The target is the DUF3656 domain-containing protein from Salmonella enterica; the sequence shown may be one domain of it.

Target: RNRVQNWQHSLEKSSSERRVAGDIMLGGWQEQLILTLSSEDGVCITHPLDGVFEEANNSEKAVNNLKAGLAKLGQTPYYARDMQVTLPAALFVPNSLLNQFRREAIDMLDAARLAHYQRGRRKPVVQPAPVNPQ

The site is a group of strands with their connecting loops. Met25, Ile34 and Leu37 offer greasy surface, Trp29 a broad aromatic face in a loop, and Thr36, Ser38 and Thr46 polar groups. Charge is scattered around them: Asp23, Glu31 and Asp50 are negative, Arg81 positive.

The starting binder is a three-helix minibinder of 94 residues.

Starting binder: SPPLTPEEKERRREARKENIRQFRKFLAKLLKNPKFNPKETLEELQKIYMKRYRKLQKNEGDEEELQEAKEIIEILAEFIEEVEEEEEREEEEQ

In silico complex, binder last:
């Protein structure tokens, strides 16, 4: 029996299961949602979704449903680290549309990260810029 | 299709103003979040709204939607300029 082969397979599985932290901000209004994603390696994308969204009766539950739907990252290399929802009202988004919205944004992030790694080996320097609220 | 009543026109104008206010709040929160690159995100948003504006112009879209997209583009240009000015000031203080 060859123990060395078992160790190699275990290491490969462990390596392939590493997750990348993702930070999520959802903004917009009743006619357009804007999803921004940022991975821990500094890559960002912004993805819009046009629609007509009704206000939900229970705002806390509706926001939690949005957060839960956007955090369904189990089939992706990411996990949700930070989640912020900034909307004028708690909006109802059908689950099928929310799932499609999330998948499209993840595809964009995957593509942006691939392009980033192919062109550069250095991590981006993230400089906090002071916000001028004028 | 029937023309909008004066009351419907006013409601749409007020909705645009509220949407603009909420967009400014979203940008303010985004720019305070250190996990996002402010200039890159603002430029991506500007591309999104420029594309929307061109589509509305081409399709003779609703006047309030067109004005909304134009105002958002202008707001984004303001914030991009402010970020660039702050970056220049920080470089000079090095």
């Amino acid at each position: 029996r060859n123990r060395v082969q078992n160790w190699q397979h275990s290491l490969e599985k462990s390596s392939s299961e590493r997750r990348v932290a993702g930070d999520i901000m959802l903004g917009g209004w009743q006619e357009q949602l804007i999803l921004t994603l940022s991975s821990e390696d500094g890559v960002c994308i912004t993805h819009p979704l046009d629609g007509v969204f009704e206000e939900a009766n229970n705002s806390e539950k509706a926001v939690n449903n949005l957060k839960a739907g956007l955090a369904k990252l189990g089939q992706t290399p990411y996990y949700a680290r930070d989640m912020q929802v900034t909307l004028p009202a708690a909006l109802f988004v059908p689950n099928s549309l929310l799932n499609q919205f999330r998948r499209e944004a993840i595809d964009m992030l995957d593509a942006a990260r691939l392009a980033h790694y192919q062109r550069g080996r250095r991590k981006p320097v993230v400089q906090p810029a002071p916000v001028n609220p004028q | 299709s029937p023309p909008l009543t004066p009351e419907e026109k006013e409601r749409r104008r007020e909705a645009r103003k509220e949407n603009i206010r909420q967009f400014r709040k979203f940008l303010a929160k985004l720019l305070k979040n250190p996990k996002f690159n402010p200039k890159e995100t603002l430029e991506e948003l500007q591309k999104i709204y420029m594309k929307r504006y061109r589509k509305l112009q081409k399709n003779e879209g609703d006047e309030e939607e067109l004005q909304e997209a134009k105002e958002i583009i202008e707001i984004l240009a303001e914030f991009i300029e402010e970020v660039e000015e702050e970056e220049e000031r920080e470089e000079e203080e090095q």

Its helix 1 sets Phe23 against the target's Trp29 and Phe26 against Met25 and Ile34. The loop after it places Phe36 among Asp23, Met25, Thr36, Leu37 and Ser38, and helix 2 adds Leu45, Ile48 and Tyr49. Structures and outcomes alike are computed: each effect comes from comparing a prediction model's scores for the interface, not from an experiment. Every candidate is judged against the template, the best design so far.

## Candidate 1: loop and helix 2

For the Phe36Ala, Glu40Val, Ile48Phe, Tyr49Phe variant, the interface with the target is predicted to bind worse. In the template, Phe36 fills the greasy patch around the target's Met25 and Leu37, Glu40 grazes Cys44, Ile48 meets Pro48, and Tyr49 touches Trp29 and Ile34 and hydrogen-bonds to Gln32. The variant's pose is too uncertain to show new contacts. Shrinking Phe36 to alanine probably costs greasy contact, but the four mutations cannot be separated. The template stays.

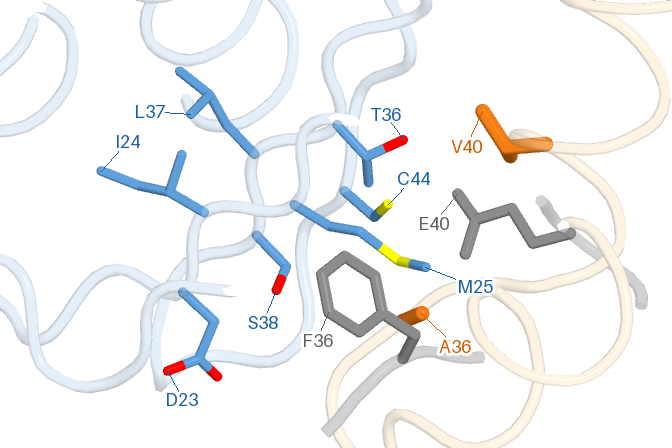
Phe36Ala and Glu40Val near the target's Met25, Leu37 and Cys44, and the whole candidate's consequence for complex formation with the target: a predicted loss. Throughout, dashed lines are the polar contacts of just the one model drawn; the text goes by what most predictions agree on, which may be fewer bonds.

## Candidate 2: the end of helix 3

Assessed Glu87Ile; the binder is predicted to underperform the running best. Glu87 has no steady contact with the target, and the variant's pose is not reliable enough to reveal any for Ile87. The contacts therefore leave this loss unexplained. The template is unchanged.

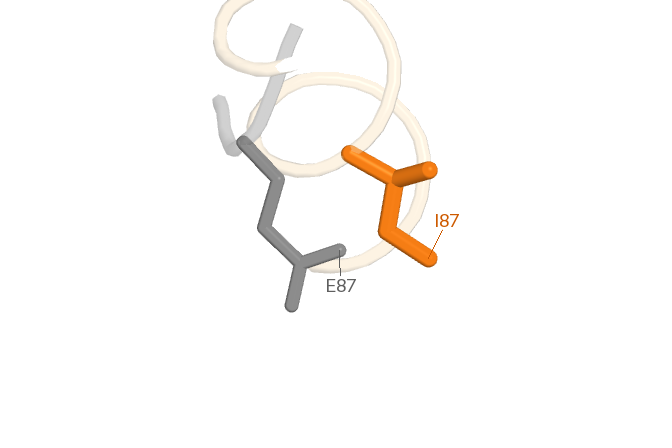
Glu87Ile, with no target residue close enough to draw, and its consequence for complex formation with the target: a predicted loss.

## Candidate 3: helix 1, loop and helix 2

With Phe26Gln, Lys29Gln, Phe36Leu and Glu44Gln, the overall complex is predicted to be more loosely bound. Before the change, Phe26 covers the target's Met25, Gly27 and Ile34, Lys29 lies along Thr86, Phe36 occupies its greasy patch, and Glu44 hydrogen-bonds to Thr46. The new contacts cannot be read with confidence. Polar glutamine is probably a poor substitute for Phe26 on greasy surface, though its share of the loss is unknown. The mutations are dropped.

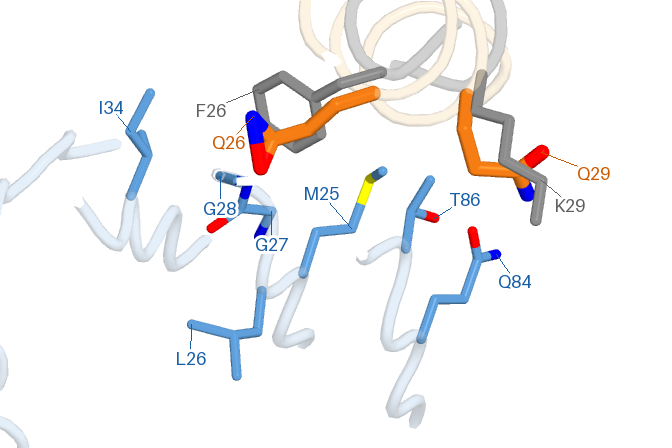
Phe26Gln and Lys29Gln, laid onto the earlier pose near the target's Met25, Ile34 and Thr86, and the whole candidate's consequence for complex formation: a predicted loss.

## Candidate 4: position 49

It is binding to the target that is assessed for the Tyr49Trp variant; the variant is predicted to bind less strongly than the running best. Tyr49, on helix 2, touches the target's Trp29 and Ile34 and hydrogen-bonds to Gln32. No dependable pose shows where Trp49 goes. Tryptophan is larger than tyrosine, so it may be too bulky here. Tyr49 remains.

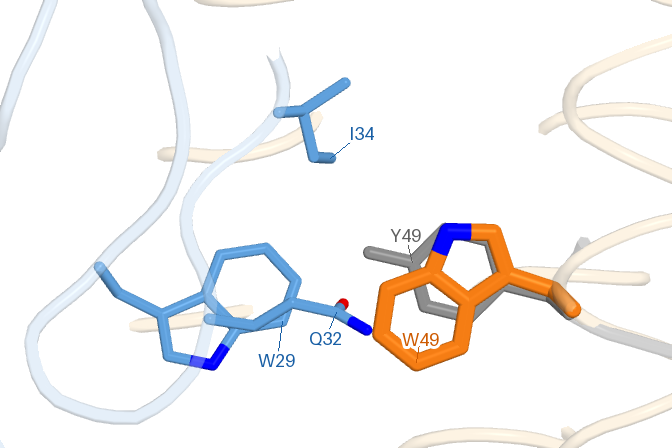
Tyr49Trp, laid onto the earlier pose near the target's Trp29, Gln32 and Ile34, and its consequence for complex formation with the target: a predicted loss.

## Candidate 5: position 15

For the Ala15Gln variant, the interface with the target is predicted to bind better. Position 15 is on helix 1, and neither alanine nor glutamine holds a steady contact there, so the contacts do not explain the gain. Gln15 is carried forward in the new template.

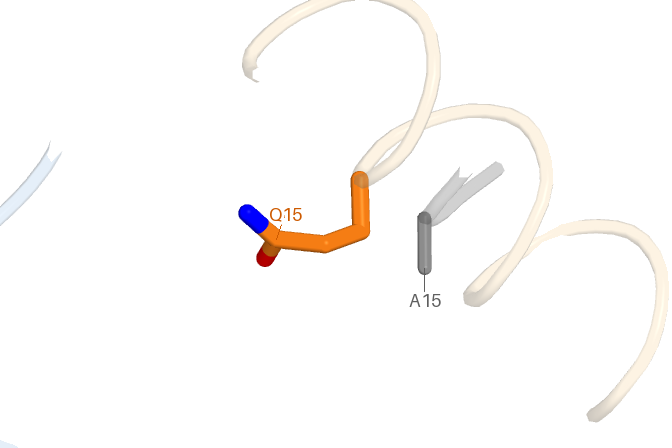
Ala15Gln, with no target residue close enough to draw, and its consequence for complex formation with the target: a predicted gain.

## Candidate 6: position 45

Assessed Leu45Met; the binder is predicted to outperform the running best by a large margin. On helix 2, Leu45 touches the target's Ile34 and Thr46, while Met45 keeps only Thr46. Elsewhere Phe26 gains Thr36, but Phe36 loses Ile24 and Tyr49 loses Trp29 and Ile34. Methionine preserves the greasy character, yet the contact list does not account for so large a gain. Met45 joins the template.

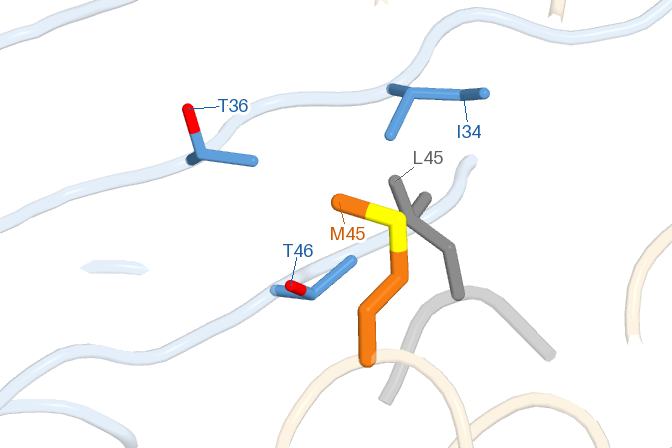
Leu45Met near the target's Ile34, Thr36 and Thr46, and its consequence for complex formation with the target: a large predicted gain.

## Candidate 7: all three helices and the loop

With Gln15Ala, Lys35Arg, Arg52Trp and Ile72Ala, the overall complex is predicted to be far more loosely bound. The binder settles in a different pose. Residue 35 leaves the target's Asp23 and Arg81 for Asp41, and its backbone hydrogen bond moves from Ser38 to His116. Arg52 had a salt bridge with Asp50; Trp52 instead meets Gly28, Gln32 and Ile34. Ala15 loses a faint touch on Glu31, and Ala72 loses Trp29. Removing the charge at 52 and the bulk at 72 may both hurt, but the group hides their shares. The template stands.

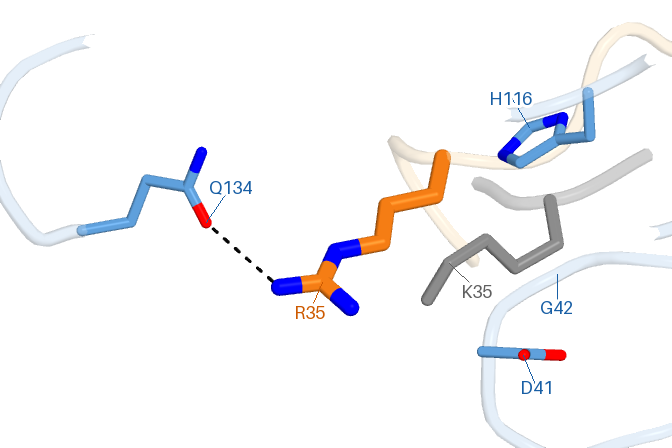
Lys35Arg, with the old binder laid onto the new pose near the target's Asp41 and His116, and the whole candidate's consequence for complex formation: a large predicted loss.

## Candidate 8: helix 1, loop and helix 2

It is binding to the target that is assessed for the Gln22Met, Phe26Ile, Lys35Trp, Glu44Leu variant; the variant is predicted to bind far less strongly than the running best. In the template, Gln22 meets the target's Pro88, Phe26 spans Met25 to Thr36, Lys35 lies by Asp23 and Arg81, and Glu44 hydrogen-bonds to Thr46. The variant has no trustworthy pose. Lys35Trp removes a positive charge beside Asp23, a possible cost among four inseparable changes. None is kept.

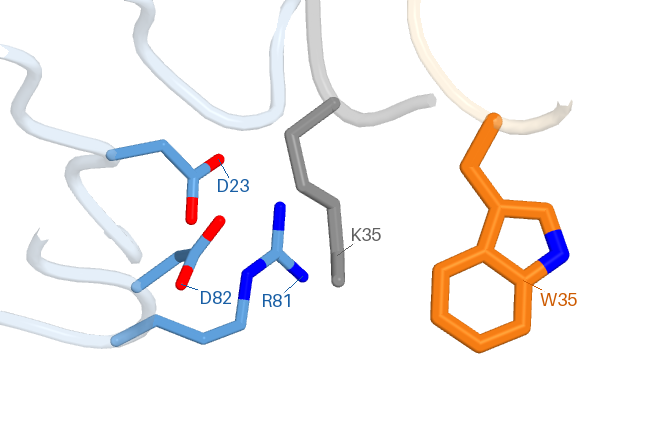
Lys35Trp, laid onto the earlier pose near the target's Asp23, Arg81 and Asp82, and the whole candidate's consequence for complex formation: a large predicted loss.

## Candidate 9: position 44

For the Glu44Ala variant, the interface with the target is predicted to bind about the same. Glu44, on helix 2, touches the target's Cys44, Ile45 and Thr46 and hydrogen-bonds to Thr46. Ala44 only skims these residues, while Phe36 gains Ile24. Alanine's side chain cannot hydrogen-bond, so that bond seems to add little here. Glu44 stays.

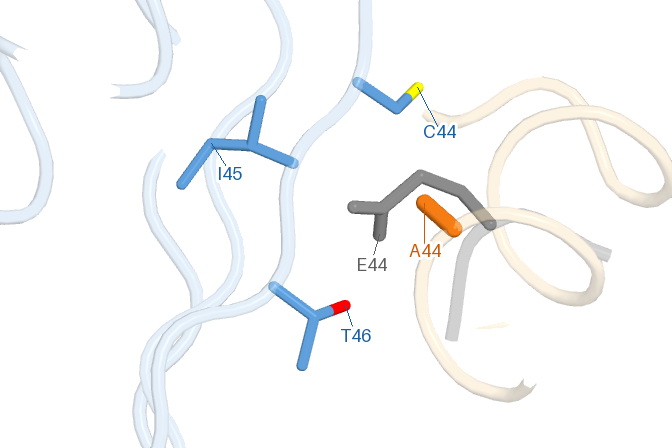
Glu44Ala near the target's Cys44, Ile45 and Thr46, and its consequence for complex formation with the target: no clear predicted difference.

## Candidate 10: helix 1, loop and helix 2

Assessed Gln22Val, Lys35Arg, Gln46Arg and Tyr49Ile; the binder is predicted to outperform the running best. Val22 extends the old contact with the target's Pro88 to Thr86 and Leu87. Arg35 repeats lysine's contacts, and residue 46 has none before or after. Ile49 gives up the hydrogen bond to Gln32 but touches Trp29. Nearby, Asn19 gains a hydrogen bond to Gln30, while Phe26 loses Ile34 and Thr36. Greasy Val22 probably suits Leu87 and Pro88, though no single mutation can claim the gain. All four enter the template.

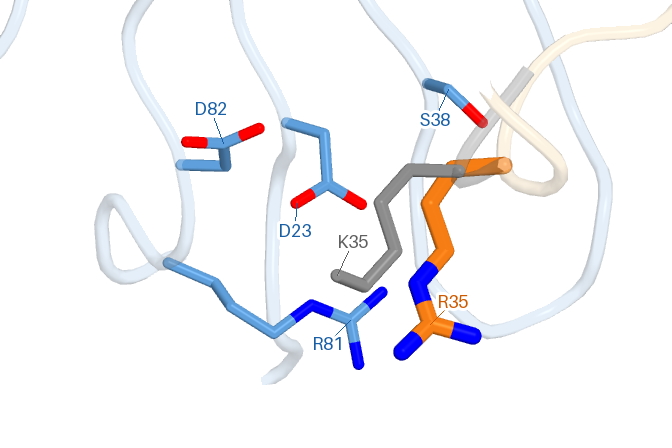
Lys35Arg near the target's Asp23, Ser38 and Arg81, and the whole candidate's consequence for complex formation: a predicted gain.

## Candidate 11: position 44 again

With Glu44Gln, the overall complex is predicted to be about as tightly bound. In the current template Glu44 merely brushes the target's Thr46. Gln44 hydrogen-bonds to Thr46 and to the backbone of Cys44, and also touches Ile45. These extra polar contacts bring no clear benefit, perhaps because this position matters little. Glu44 is retained.

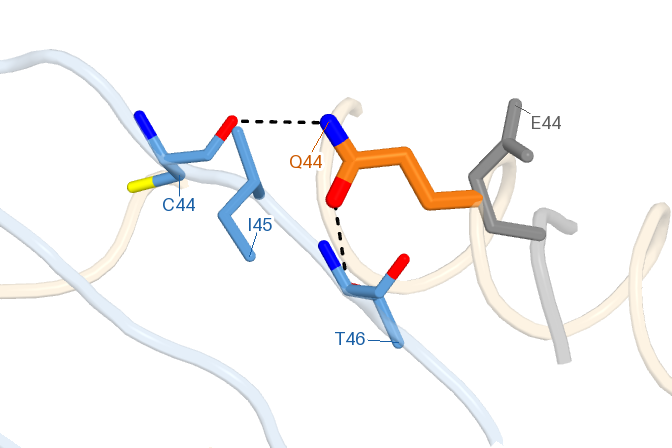
Glu44Gln near the target's Cys44, Ile45 and Thr46, and its consequence for complex formation with the target: no clear predicted difference.

## Candidate 12: position 36

It is binding to the target that is assessed for the Phe36Ile variant; the variant is predicted to bind about as strongly as the running best. Phe36 covers the target's Asp23, Met25, Thr36, Leu37 and Ser38, whereas Ile36 lightly touches Thr36, Ser38 and Cys44. Leu30 gains Thr36 and Asn33 a hydrogen bond to Asp23, but Arg35 loses its backbone bond to Ser38. The neighbors' gains may offset the smaller side chain. Phe36 stays.

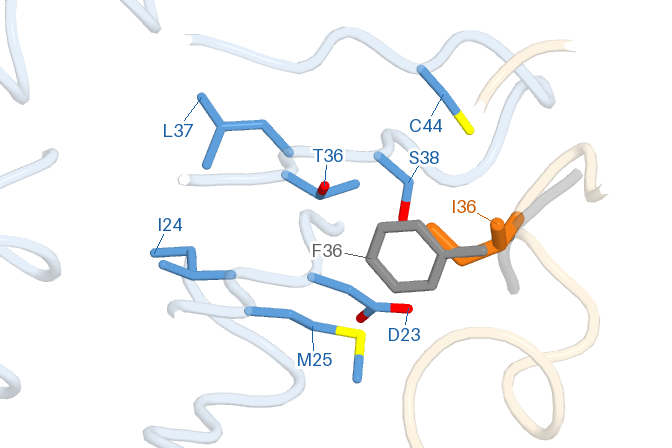
Phe36Ile near the target's Met25, Thr36, Leu37 and Cys44, and its consequence for complex formation with the target: no clear predicted difference.

## Candidate 13: helix 1, loop and helix 2

For the Phe23Tyr, Asn33Asp, Phe36Ile, Ile48Arg variant, the interface with the target is predicted to bind far worse. Tyr23 keeps Trp29 but exchanges Ile34 for Gly28. Asp33 leaves Met25 and hydrogen-bonds to Ser38, Ile36 retains only Cys44, and Arg48 keeps Pro48 while forming a salt bridge with Asp50. Arg35 loses Asp23, Arg81 and its backbone bond to Ser38. Asp33 adds negative charge to a region that includes the target's Asp23, which may contribute. Phe36Ile alone made no clear difference, but the other changes remain entangled. The template is kept.

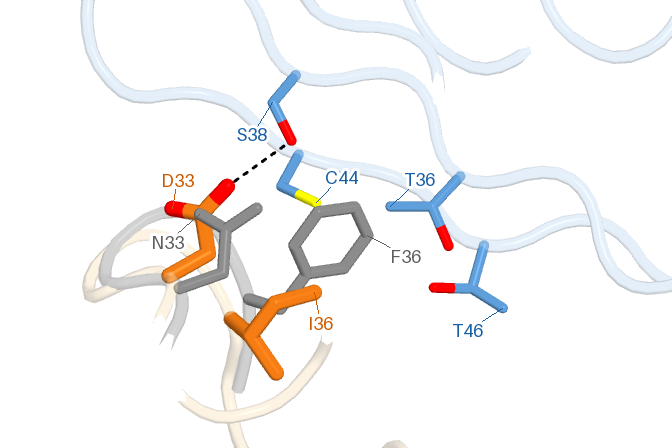
Phe36Ile and Asn33Asp, with the old binder laid onto the new pose near the target's Thr36, Ser38 and Cys44, and the whole candidate's consequence for complex formation: a large predicted loss.

## Candidate 14: position 30

Assessed Leu30Ile; the binder is predicted to perform much like the running best. Both side chains rest on the target's Met25 from helix 1. Around them, Asn33 trades Met25 for a hydrogen bond to Asp23, and Phe23 loses Ile34. Leucine and isoleucine are similar in size and greasiness, which probably explains the result. Leu30 remains.

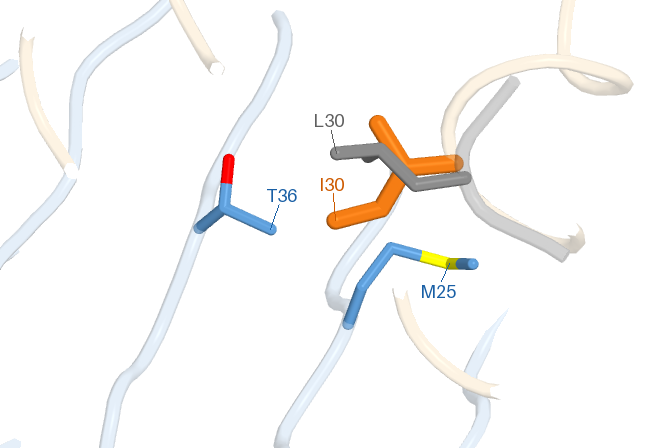
Leu30Ile near the target's Met25 and Thr36, and its consequence for complex formation with the target: no clear predicted difference.

## Candidate 15: position 35

With Arg35Lys, the overall complex is predicted to be about as tightly bound. Lys35 keeps the contact with the target's Asp23 and the backbone hydrogen bond to Ser38, losing only arginine's contact with Arg81. Both residues are positive, which suits Asp23 but not Arg81. Arg35 stays.

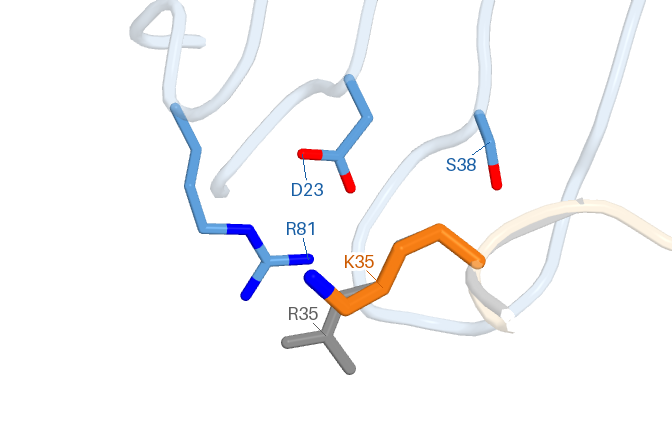
Arg35Lys near the target's Asp23, Ser38 and Arg81, and its consequence for complex formation with the target: no clear predicted difference.

## Candidate 16: helix 1 and loop

It is binding to the target that is assessed for the Glu18Ala, Leu30Phe, Arg35Gln, Phe36Trp variant; the variant is predicted to bind about as strongly as the running best. Residue 18 grazes the target's Pro88 either way. Phe30 adds Thr36 to Met25, Trp36 adds Ile24 to the old patch, and Gln35 hydrogen-bonds to Asp23 while leaving Arg81. Lys25 loses Thr86. The larger aromatic side chains appear to be accommodated, although opposing effects could cancel within the group. The template is unchanged.

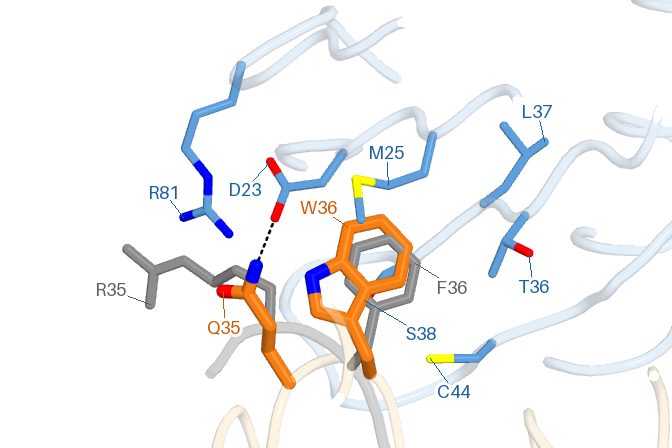
Phe36Trp and Arg35Gln near the target's Asp23, Met25, Leu37 and Arg81, and the whole candidate's consequence for complex formation: no clear predicted difference.

## Candidate 17: position 15 again

For the Gln15Glu variant, the interface with the target is predicted to bind about the same. Gln15 now touches the target's Gln30; Glu15 keeps that contact and adds a hydrogen bond. It also brings negative charge near Glu31, and the binder's Glu65 loses its contact there. The new bond and the like charges may balance. Gln15 is kept.

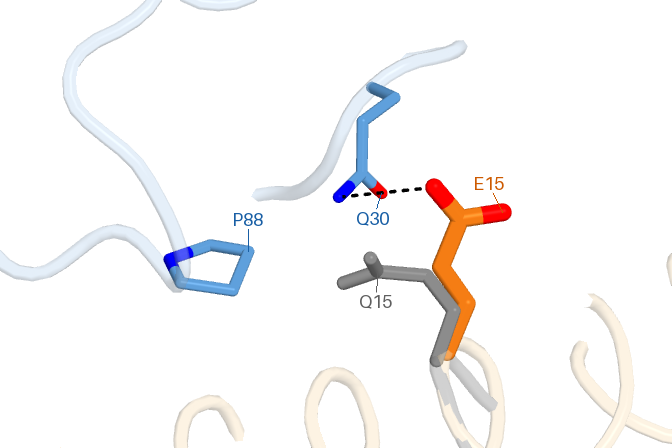
Gln15Glu near the target's Gln30 and Pro88, and its consequence for complex formation with the target: no clear predicted difference.

## Candidate 18: position 65

Assessed Glu65Ala; the binder is predicted to perform much like the running best. Glu65, on helix 3, sits against the target's Glu31 despite their like charges; Ala65 scarcely reaches it. Arg52 gains a salt bridge with Glu31, but the binder's Asp62 now brings negative charge close. Relief at one position may be offset at the other. Glu65 stays.

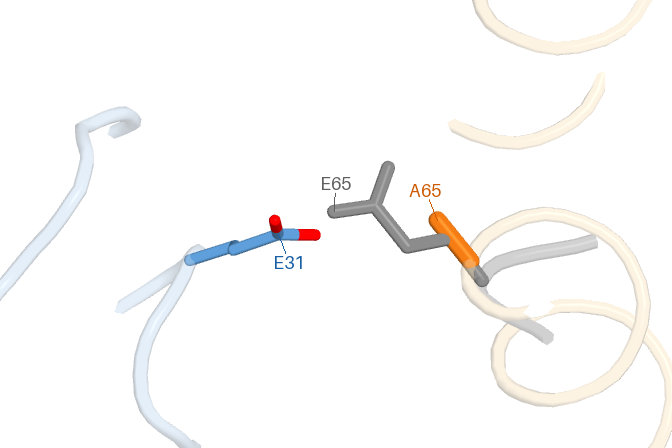
Glu65Ala near the target's Glu31, and its consequence for complex formation with the target: no clear predicted difference.

## The final design

The best design is the template from candidate 10, carrying Ala15Gln, Gln22Val, Lys35Arg, Leu45Met, Gln46Arg and Tyr49Ile. It is predicted to bind far better than the start, with a confidently modelled interface.

Final binder: SPPLTPEEKERRREQRKENIRVFRKFLAKLLKNPRFNPKETLEEMRKIIMKRYRKLQKNEGDEEELQEAKEIIEILAEFIEEVEEEEEREEEEQ

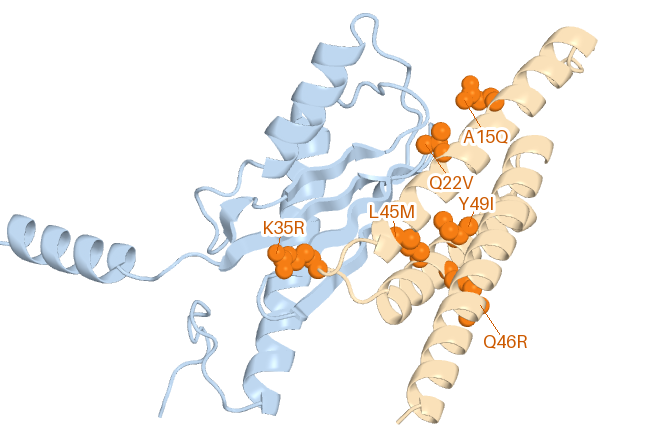
The whole final complex, with the target in pale blue, the binder in pale orange and the side chains that differ from the start as orange spheres.

## What this target wants from a binder

The predictions favor a greasy core facing the target's strands and Trp29. On helix 1, Phe23 and Phe26 cover Trp29 and Met25; replacements at both appear only in losing groups, so keeping the phenylalanines is the cautious choice. Leucine and isoleucine serve equally at 30. Valine at 22 fits the Thr86 to Pro88 stretch, within a winning group.

On helix 2, methionine at 45 has the clearest support: alone, it brings a large predicted gain. At 49, tryptophan alone is unfavorable, while isoleucine belongs to a winning group. Ile48, beside Pro48, and Ile72, against Trp29, are best left greasy, though their replacements were never tested alone.

In the loop, position 36 wants a sizable greasy side chain: isoleucine alone holds level, and tryptophan does so in a group. Position 35 accepts lysine or arginine near Asp23. Gln15 improves on alanine, and glutamate matches it. Positions 44 and 65 are tolerant.

The predictions advise against tryptophan at 49 and isoleucine at 87. They also urge caution, with less certainty, about a polar residue at 26, alanine at 36, aspartate at 33 and loss of the positive charge at 52, because each was seen only in a losing group.